Shaping a nanobody against a GIY-YIG nuclease

A phenylalanine on a beta strand, flanked by a tyrosine and a glutamate, marks the binding site on our target, a GIY-YIG nuclease family protein from Bacteroidota. All structures and outcomes here are computed, and no experiment supports the verdicts on binding.

The target sequence: MYFAYVIQCINFPDYFYKGHCENLEVRLKQHNSLKTKSNKHYAPFRIVYFEPFDTRDQAILKEKYWKTGAGRRYLQKILITVP

The starting nanobody: DVQLVESGGGLVHPGGSLRLSCAASGRTSGINMMGWFRQAPGKDREFVAAIMWINGNTYYADSVQGRFTISRDNDKNSVYLQMNSLKPEDTAVYYCAAIALYYDADTTEIYKYWGRGTQVTVSS

The predicted pose of the binder on its target:
Amino acid sequence: MYFAYVIQCINFPDYFYKGHCENLEVRLKQHNSLKTKSNKHYAPFRIVYFEPFDTRDQAILKEKYWKTGAGRRYLQKILITVP
Amino acid sequence: DVQLVESGGGLVHPGGSLRLSCAASGRTSGINMMGWFRQAPGKDREFVAAIMWINGNTYYADSVQGRFTISRDNDKNSVYLQMNSLKPEDTAVYYCAAIALYYDADTTEIYKYWGRGTQVTVSS
């Protein structure tokens, strides 16, 4: 099982990162341990949304969609309702 | 702590149907996703179906698409798997699973829960 996920910077709440992984807990720990080069200056993060997929390619396609304008607008609507 | 209890397994003929149920209890407020995995003898546990709690979106493994339907009870922390057009290759132990997210000041705590499983046998 694979996941497409969205994480939010706790200290800069307008900053979001989108990715895919096989294990949400492991990947979040990597982001928070400064092991990712692209967003290490914005740790710590929290997961705010994810979707499960049968294949890696499906998760990659969803991540790519979330990186488009339409995908970003979809996420904004979803994240307003996340507790 | 979340506890998951499956029911509804059994023996059916090929082409038959079964409906599995999974009830969640305990600290259920953080449940974000519930679903089903299965494990046949000598094989790895594989994904079957999932439903997202916030929006009701459903996800299926390619091998069950169009034959299985996952649903949830609006007033209970329960999910159901309607299995139609069953084949011998669907024979497995079916496990209910849940992912819960709990937010704290620094990050998200993520918990994965499993039921004990229910046997489904499809045999002529």

Numbering runs sequentially along each chain, without an antibody scheme. At the start, binder residues Asn32 and Met33 of CDR1, Met52 of CDR2, and Ile99 and Leu101 of CDR3 surround that phenylalanine, target Phe50. Each step modifies the parent, meaning the best design so far.

Step 1 puts glutamine in place of Tyr103 and aspartate in place of Thr108, both in CDR3. Computed binding goes down sharply. In the parent, Tyr103 lies against target Arg46 and Thr108 hydrogen-bonds to the backbone of target Ile47. The variant cannot be placed reliably, so we cannot say which contact suffers.

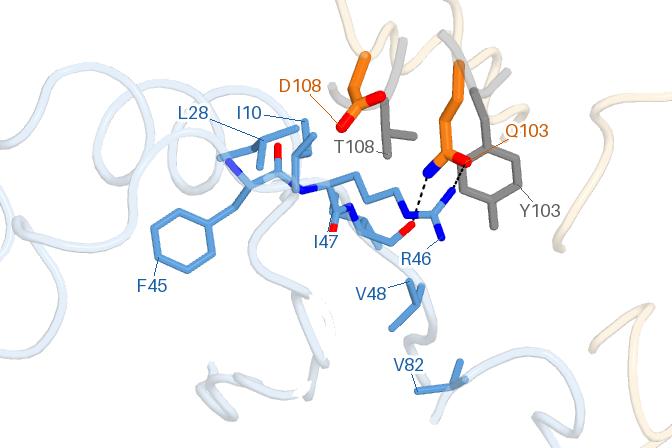
Binder Gln103 and Asp108 near target Arg46 and Ile47, with old side chains gray, new ones orange and target residues blue. Throughout, dashed lines are the polar contacts of just the one model drawn; the text goes by what most predictions agree on, which may be fewer bonds.

Step 2 puts histidine in place of Tyr59 in CDR2 and arginine in place of Ala105 in CDR3. The modelled interface improves, and both are carried forward. Like tyrosine, histidine covers target Glu51, Pro52 and Phe53, but it hydrogen-bonds to the Pro52 backbone instead of Glu51. Elsewhere, binder Met52 reaches target Glu51 and binder Asp62 bonds to target Gln58. Position 105 only grazes target Ile10 before and after, so histidine is the likelier contributor, though untested alone.

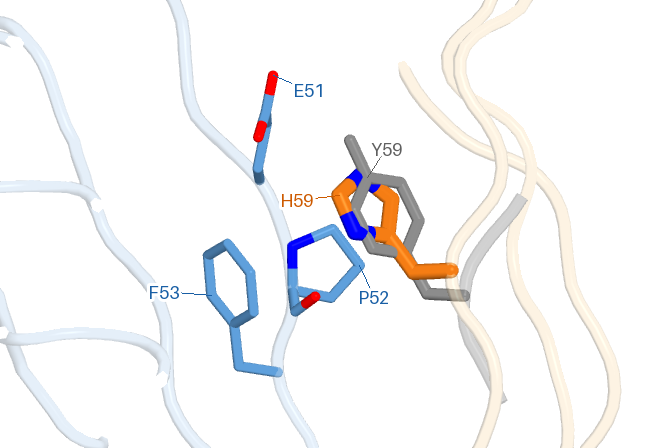
Histidine in place of binder Tyr59, with target Glu51, Pro52 and Phe53.

Step 3 tries valine in place of Met33, tyrosine in place of Asn55, glutamate in place of Tyr103 and isoleucine in place of Thr107. This is a far poorer predicted binder, with no dependable pose. The parent's Met33 touches target Phe50 and Pro52, and its Asn55, in CDR2, hydrogen-bonds to target Tyr49 and Tyr74. Valine may be too short for the first role and tyrosine too bulky for the second.

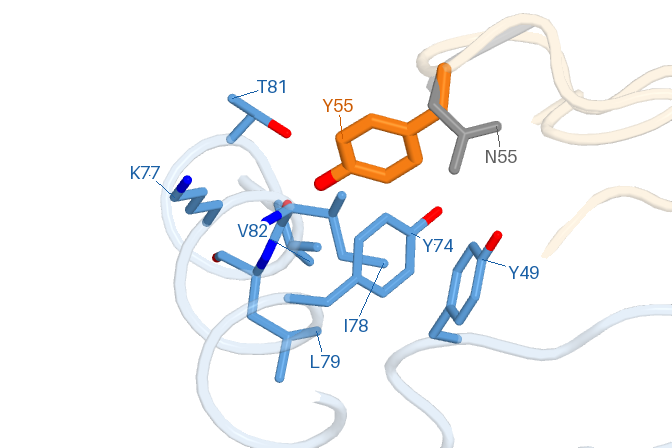
Tyrosine in place of binder Asn55, laid onto the parent's pose beside target Tyr49 and Tyr74.

Step 4 has aspartate in place of Asn55, arginine in place of Asn57, glutamate in place of Leu101 and aspartate in place of Thr108. It underperforms badly in silico, and its placement is uncertain. Every substitution adds a charge. Glutamate seems especially ill-suited, since Leu101 rests on the target's nonpolar Ile47 and Phe50.

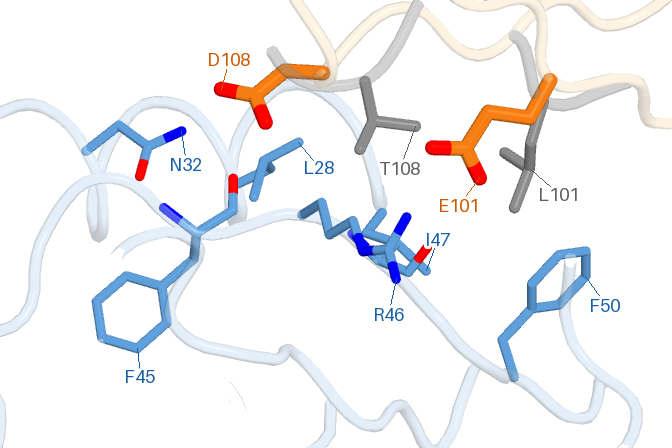
Binder Glu101 and Asp108, laid onto the parent's pose near target Ile47 and Phe50.

Step 5 puts arginine in place of Asn57, glutamate in place of Asp106 and asparagine in place of Thr107. The modelled interface deteriorates greatly. Position 57 trades a hydrogen bond with target Tyr74 for a salt bridge with target Glu51, but also approaches target Lys62. Repulsion and the lost bond may outweigh both the bridge and Glu106's new packing against target Pro44.

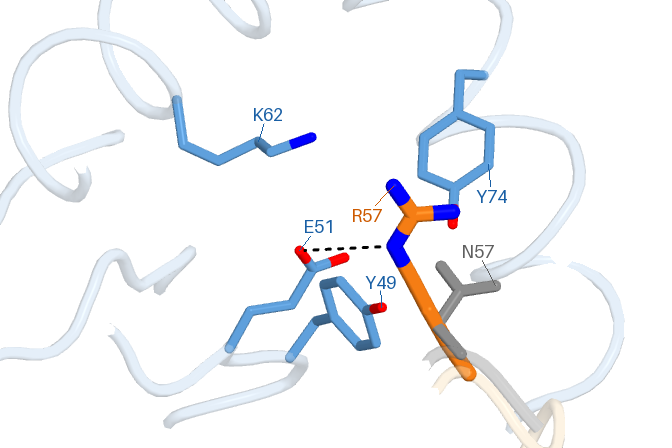
Arginine in place of binder Asn57, with target Glu51, Lys62 and Tyr74.

Step 6 brings glutamine in place of Asn32, phenylalanine in place of Asp106, tyrosine in place of Glu109 and glutamate in place of Lys112. Computed binding goes up, making this the parent. Phe106 settles against target Ile10 and Pro44, nonpolar residues that aspartate only brushed, and binder Thr108 meets target Leu28. This packing plausibly helps, although binder Asp62 loses its bond to target Gln58. Gln32 stays on target Phe50, while positions 109 and 112 make no lasting contact.

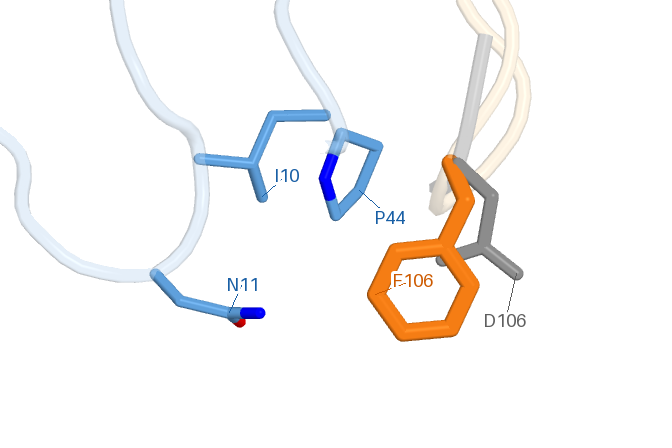
Phenylalanine in place of binder Asp106, with target Ile10 and Pro44.

Step 7 tries leucine in place of Ile54, methionine in place of Ile99 and lysine in place of Ile110. The result is a much poorer predicted binder that cannot be confidently positioned. The isoleucines contact, respectively, target Tyr49 and Ile78, target Phe3 and Phe50, and target Leu24, Glu25 and Ile47. Altered shape or added charge could disturb these largely hydrophobic patches.

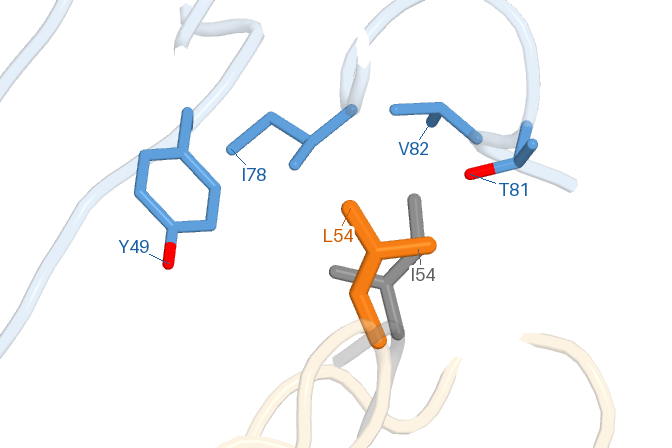
Leucine in place of binder Ile54, with target Tyr49, Ile78 and Val82.

Step 8 puts valine in place of Met52, tyrosine in place of Phe106 and tryptophan in place of Thr108. Computed binding drops steeply. Methionine spans target Phe50 and Glu51, whereas valine touches target Tyr49. Tyr106 disengages, Trp108 spreads across target Leu28 and Arg46, and binder Tyr103 loses its hydrogen bond to the target Ile47 backbone. The bulky indole may displace CDR3.

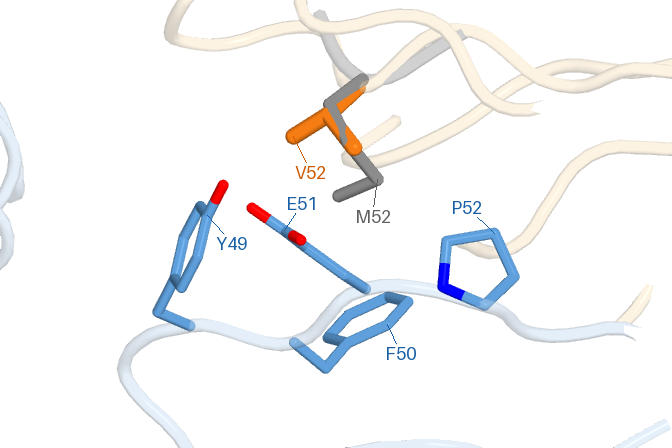
Valine in place of binder Met52, with target Tyr49, Phe50 and Glu51.

Step 9 has tryptophan in place of Gln32, methionine in place of Asn57 and glutamine in place of Tyr103. It underperforms heavily in silico. Tryptophan adds contact with target Val48, but methionine cannot keep asparagine's hydrogen bonds to target Glu51 and Tyr74, and Gln103 leaves target Arg46. The nanobody also shifts, shedding further CDR3 contacts.

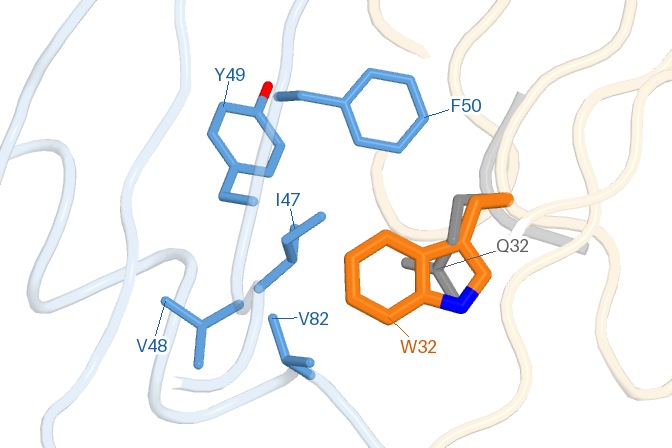
Tryptophan in place of binder Gln32, with target Val48 and Phe50.

Step 10 brings aspartate in place of Asn55, serine in place of Phe106 and tryptophan in place of Ile110. Computed binding goes down. Trp110 gains target Phe3 and Phe50, but serine gives up the packing on target Ile10 and Pro44. Asp55 keeps both hydrogen bonds while setting a negative charge near target Glu51, a likely penalty.

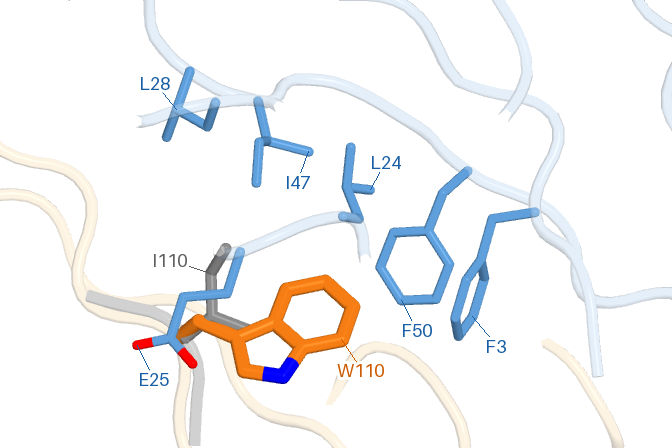
Tryptophan in place of binder Ile110, with target Phe3, Leu24 and Phe50.

Step 11 tries valine in place of Gln32, tyrosine in place of Leu101 and asparagine in place of Arg105. The modelled interface deteriorates severely, leaving no trustworthy arrangement to inspect. Gln32 and Leu101 both touch target Phe50 in the parent, so the fit around that ring may be spoiled.

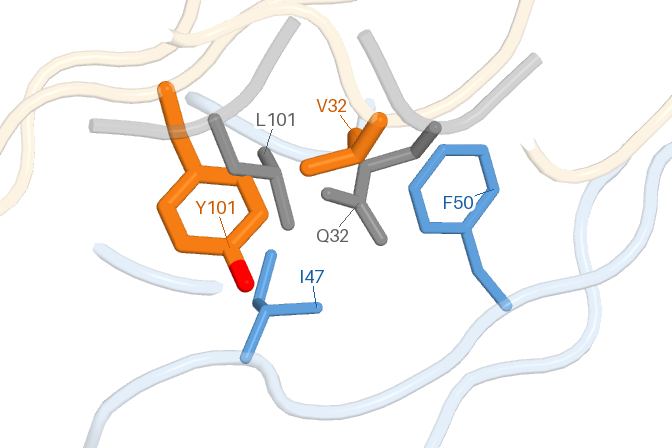
Binder substitutions Val32 and Tyr101, with target Ile47 and Phe50.

Step 12 puts isoleucine in place of Met33, histidine in place of Asn57, methionine in place of His59 and valine in place of Ile99. This is a far poorer predicted binder, with unresolved geometry. Methionine cannot reproduce a histidine side chain's hydrogen bonding at target Pro52, and valine offers less surface to target Phe3 and Phe50, but no single cause is isolated.

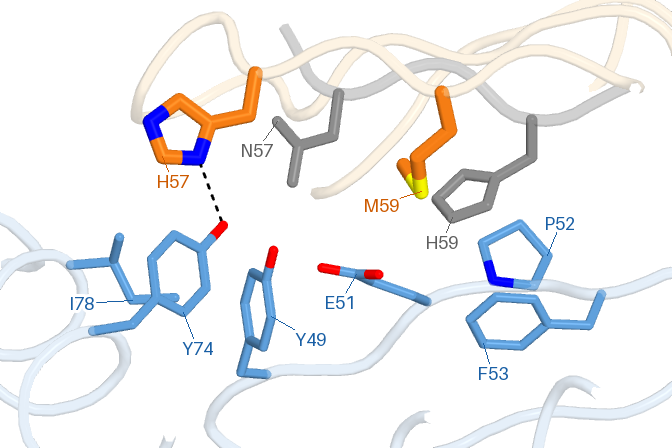
Binder substitutions His57 and Met59, with target Glu51, Pro52 and Tyr74.

Step 13 has phenylalanine in place of Met33, glutamine in place of His59, methionine in place of Leu101 and leucine in place of Phe106. Computed binding falls a long way, and no reliable complex emerges. Two neighbours of target Phe50 change shape while the ring over target Pro52 and Phe53 disappears, probably disrupting the packing along this strand.

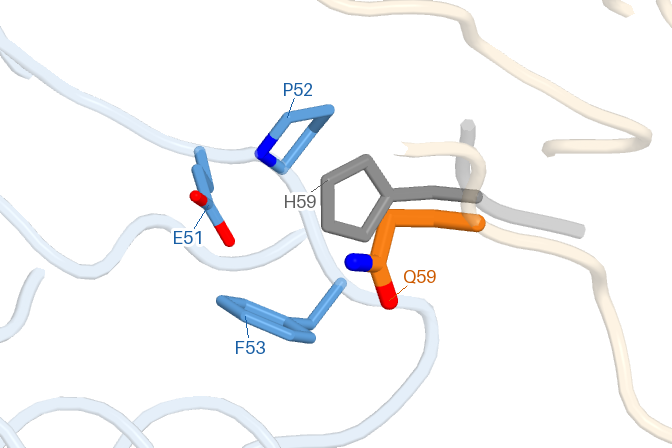
Glutamine in place of binder His59, with target Glu51, Pro52 and Phe53.

Step 14 brings tryptophan in place of both Met33 and Tyr103, and serine in place of Phe106. It underperforms by a wide margin in silico. Each position loses something: Trp33 misses target Pro52, Trp103 lacks the bond to the target Ile47 backbone, and Ser106 falls short of target Ile10.

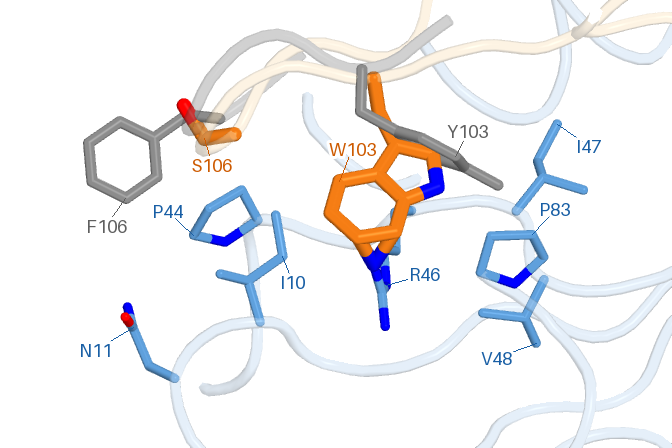
Binder substitutions Trp103 and Ser106, with target Ile10, Pro44, Arg46 and Ile47.

Step 15 tries tryptophan in place of Phe106 and valine in place of Thr108. The modelled interface deteriorates sharply. Tryptophan keeps target Ile10 but loses Pro44, and binder Ile110 parts from target Ile47. Valine still meets target Leu28, though without threonine's hydroxyl. These modest changes do not fully explain so large a decline.

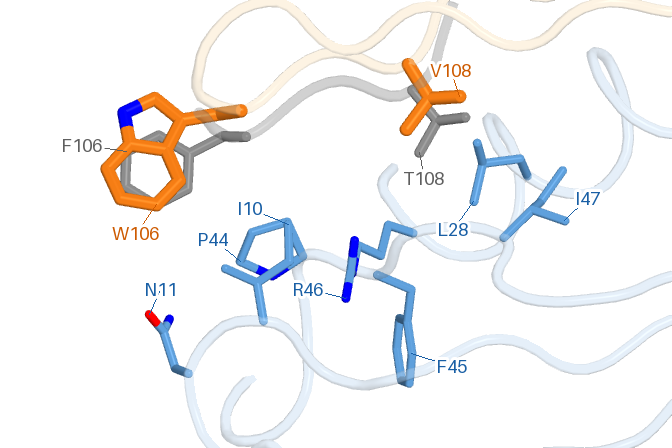
Binder substitutions Trp106 and Val108, with target Ile10, Leu28 and Pro44.

Step 16 puts threonine in place of Trp53, serine in place of Asp104 and valine in place of Ile110. This is a better predicted binder and becomes the parent. Positions 53 and 104 have no persistent target contact, and the smaller Val110 keeps target Leu24 and Glu25 while releasing Ile47. Binder Thr108 moves its packing from target Leu28 to Ile47, binder Thr107 hydrogen-bonds to target Asn32, and binder Phe106 leaves target Ile10 and Pro44. The gain may come from CDR3 reseating itself.

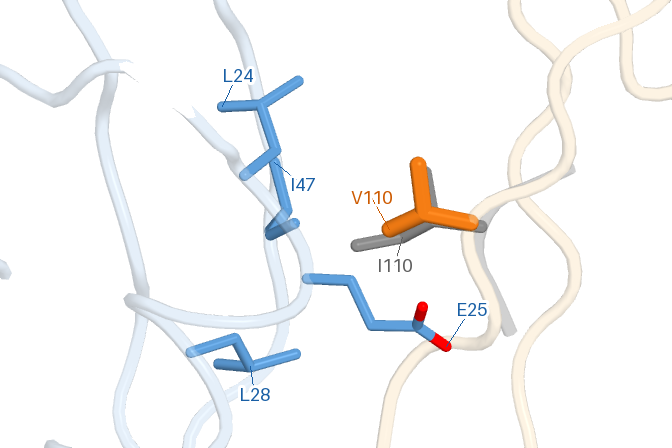
Valine in place of binder Ile110, with target Leu24, Glu25 and Ile47.

Step 17 has phenylalanine in place of Leu101 and asparagine in place of Ser104. Computed binding goes down greatly. Phenylalanine retains target Ile47 and Phe50 and adds Leu24, while Asn104 makes no stable contact. Binder Asn57 loses its bond to target Glu51, but the contacts otherwise offer little explanation.

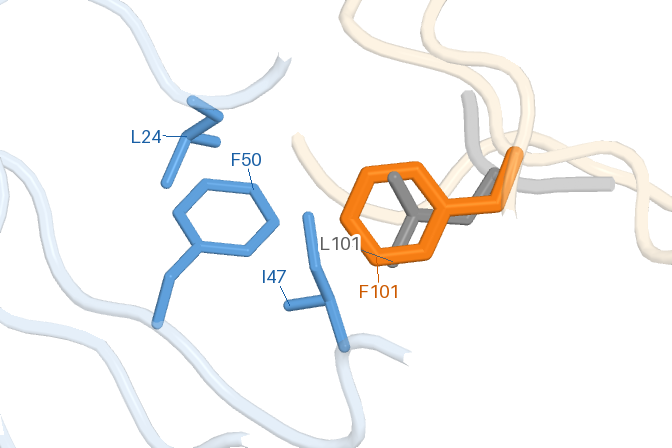
Phenylalanine in place of binder Leu101, with target Leu24, Ile47 and Phe50.

The best design combines steps 2, 6 and 16. It is a far better predicted binder than the start, with a confidently modelled interface.

Its sequence: DVQLVESGGGLVHPGGSLRLSCAASGRTSGIQMMGWFRQAPGKDREFVAAIMTINGNTHYADSVQGRFTISRDNDKNSVYLQMNSLKPEDTAVYYCAAIALYYSRFTTYVYEYWGRGTQVTVSS

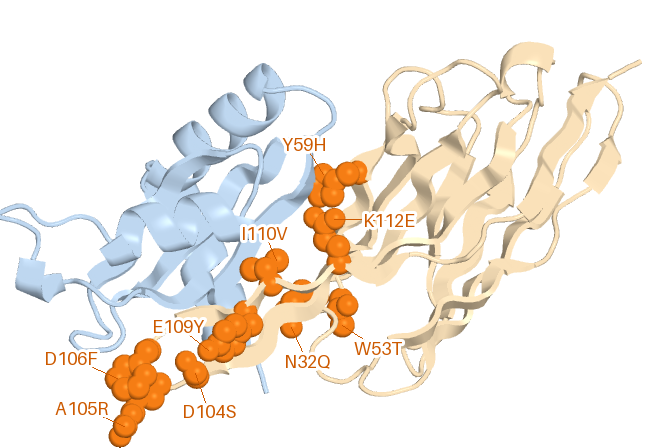
The final complex, with the target pale blue, the binder pale orange and side chains that differ from the start as orange spheres.

For this target, the predictions favor a close fit around target Phe50, supplied by binder Gln32 and the aliphatic Met33, Met52, Ile99 and Leu101. Beside it they favor neutral hydrogen-bonding side chains: binder Asn55 and Asn57 for target Tyr49, Glu51 and Tyr74, and binder His59 for the target Pro52 backbone. In CDR3, they favor Tyr103 and Thr108 bonding to the target Ile47 backbone, Thr107 facing target Asn32, and a compact hydrophobic residue at 110 against target Leu24.

They disfavor charges at binder positions 55, 57, 101 and 108, aromatic bulk at 32, 33 and 101, and any tested replacement of Tyr103. Because substitutions always come in groups, each of these preferences remains an inference.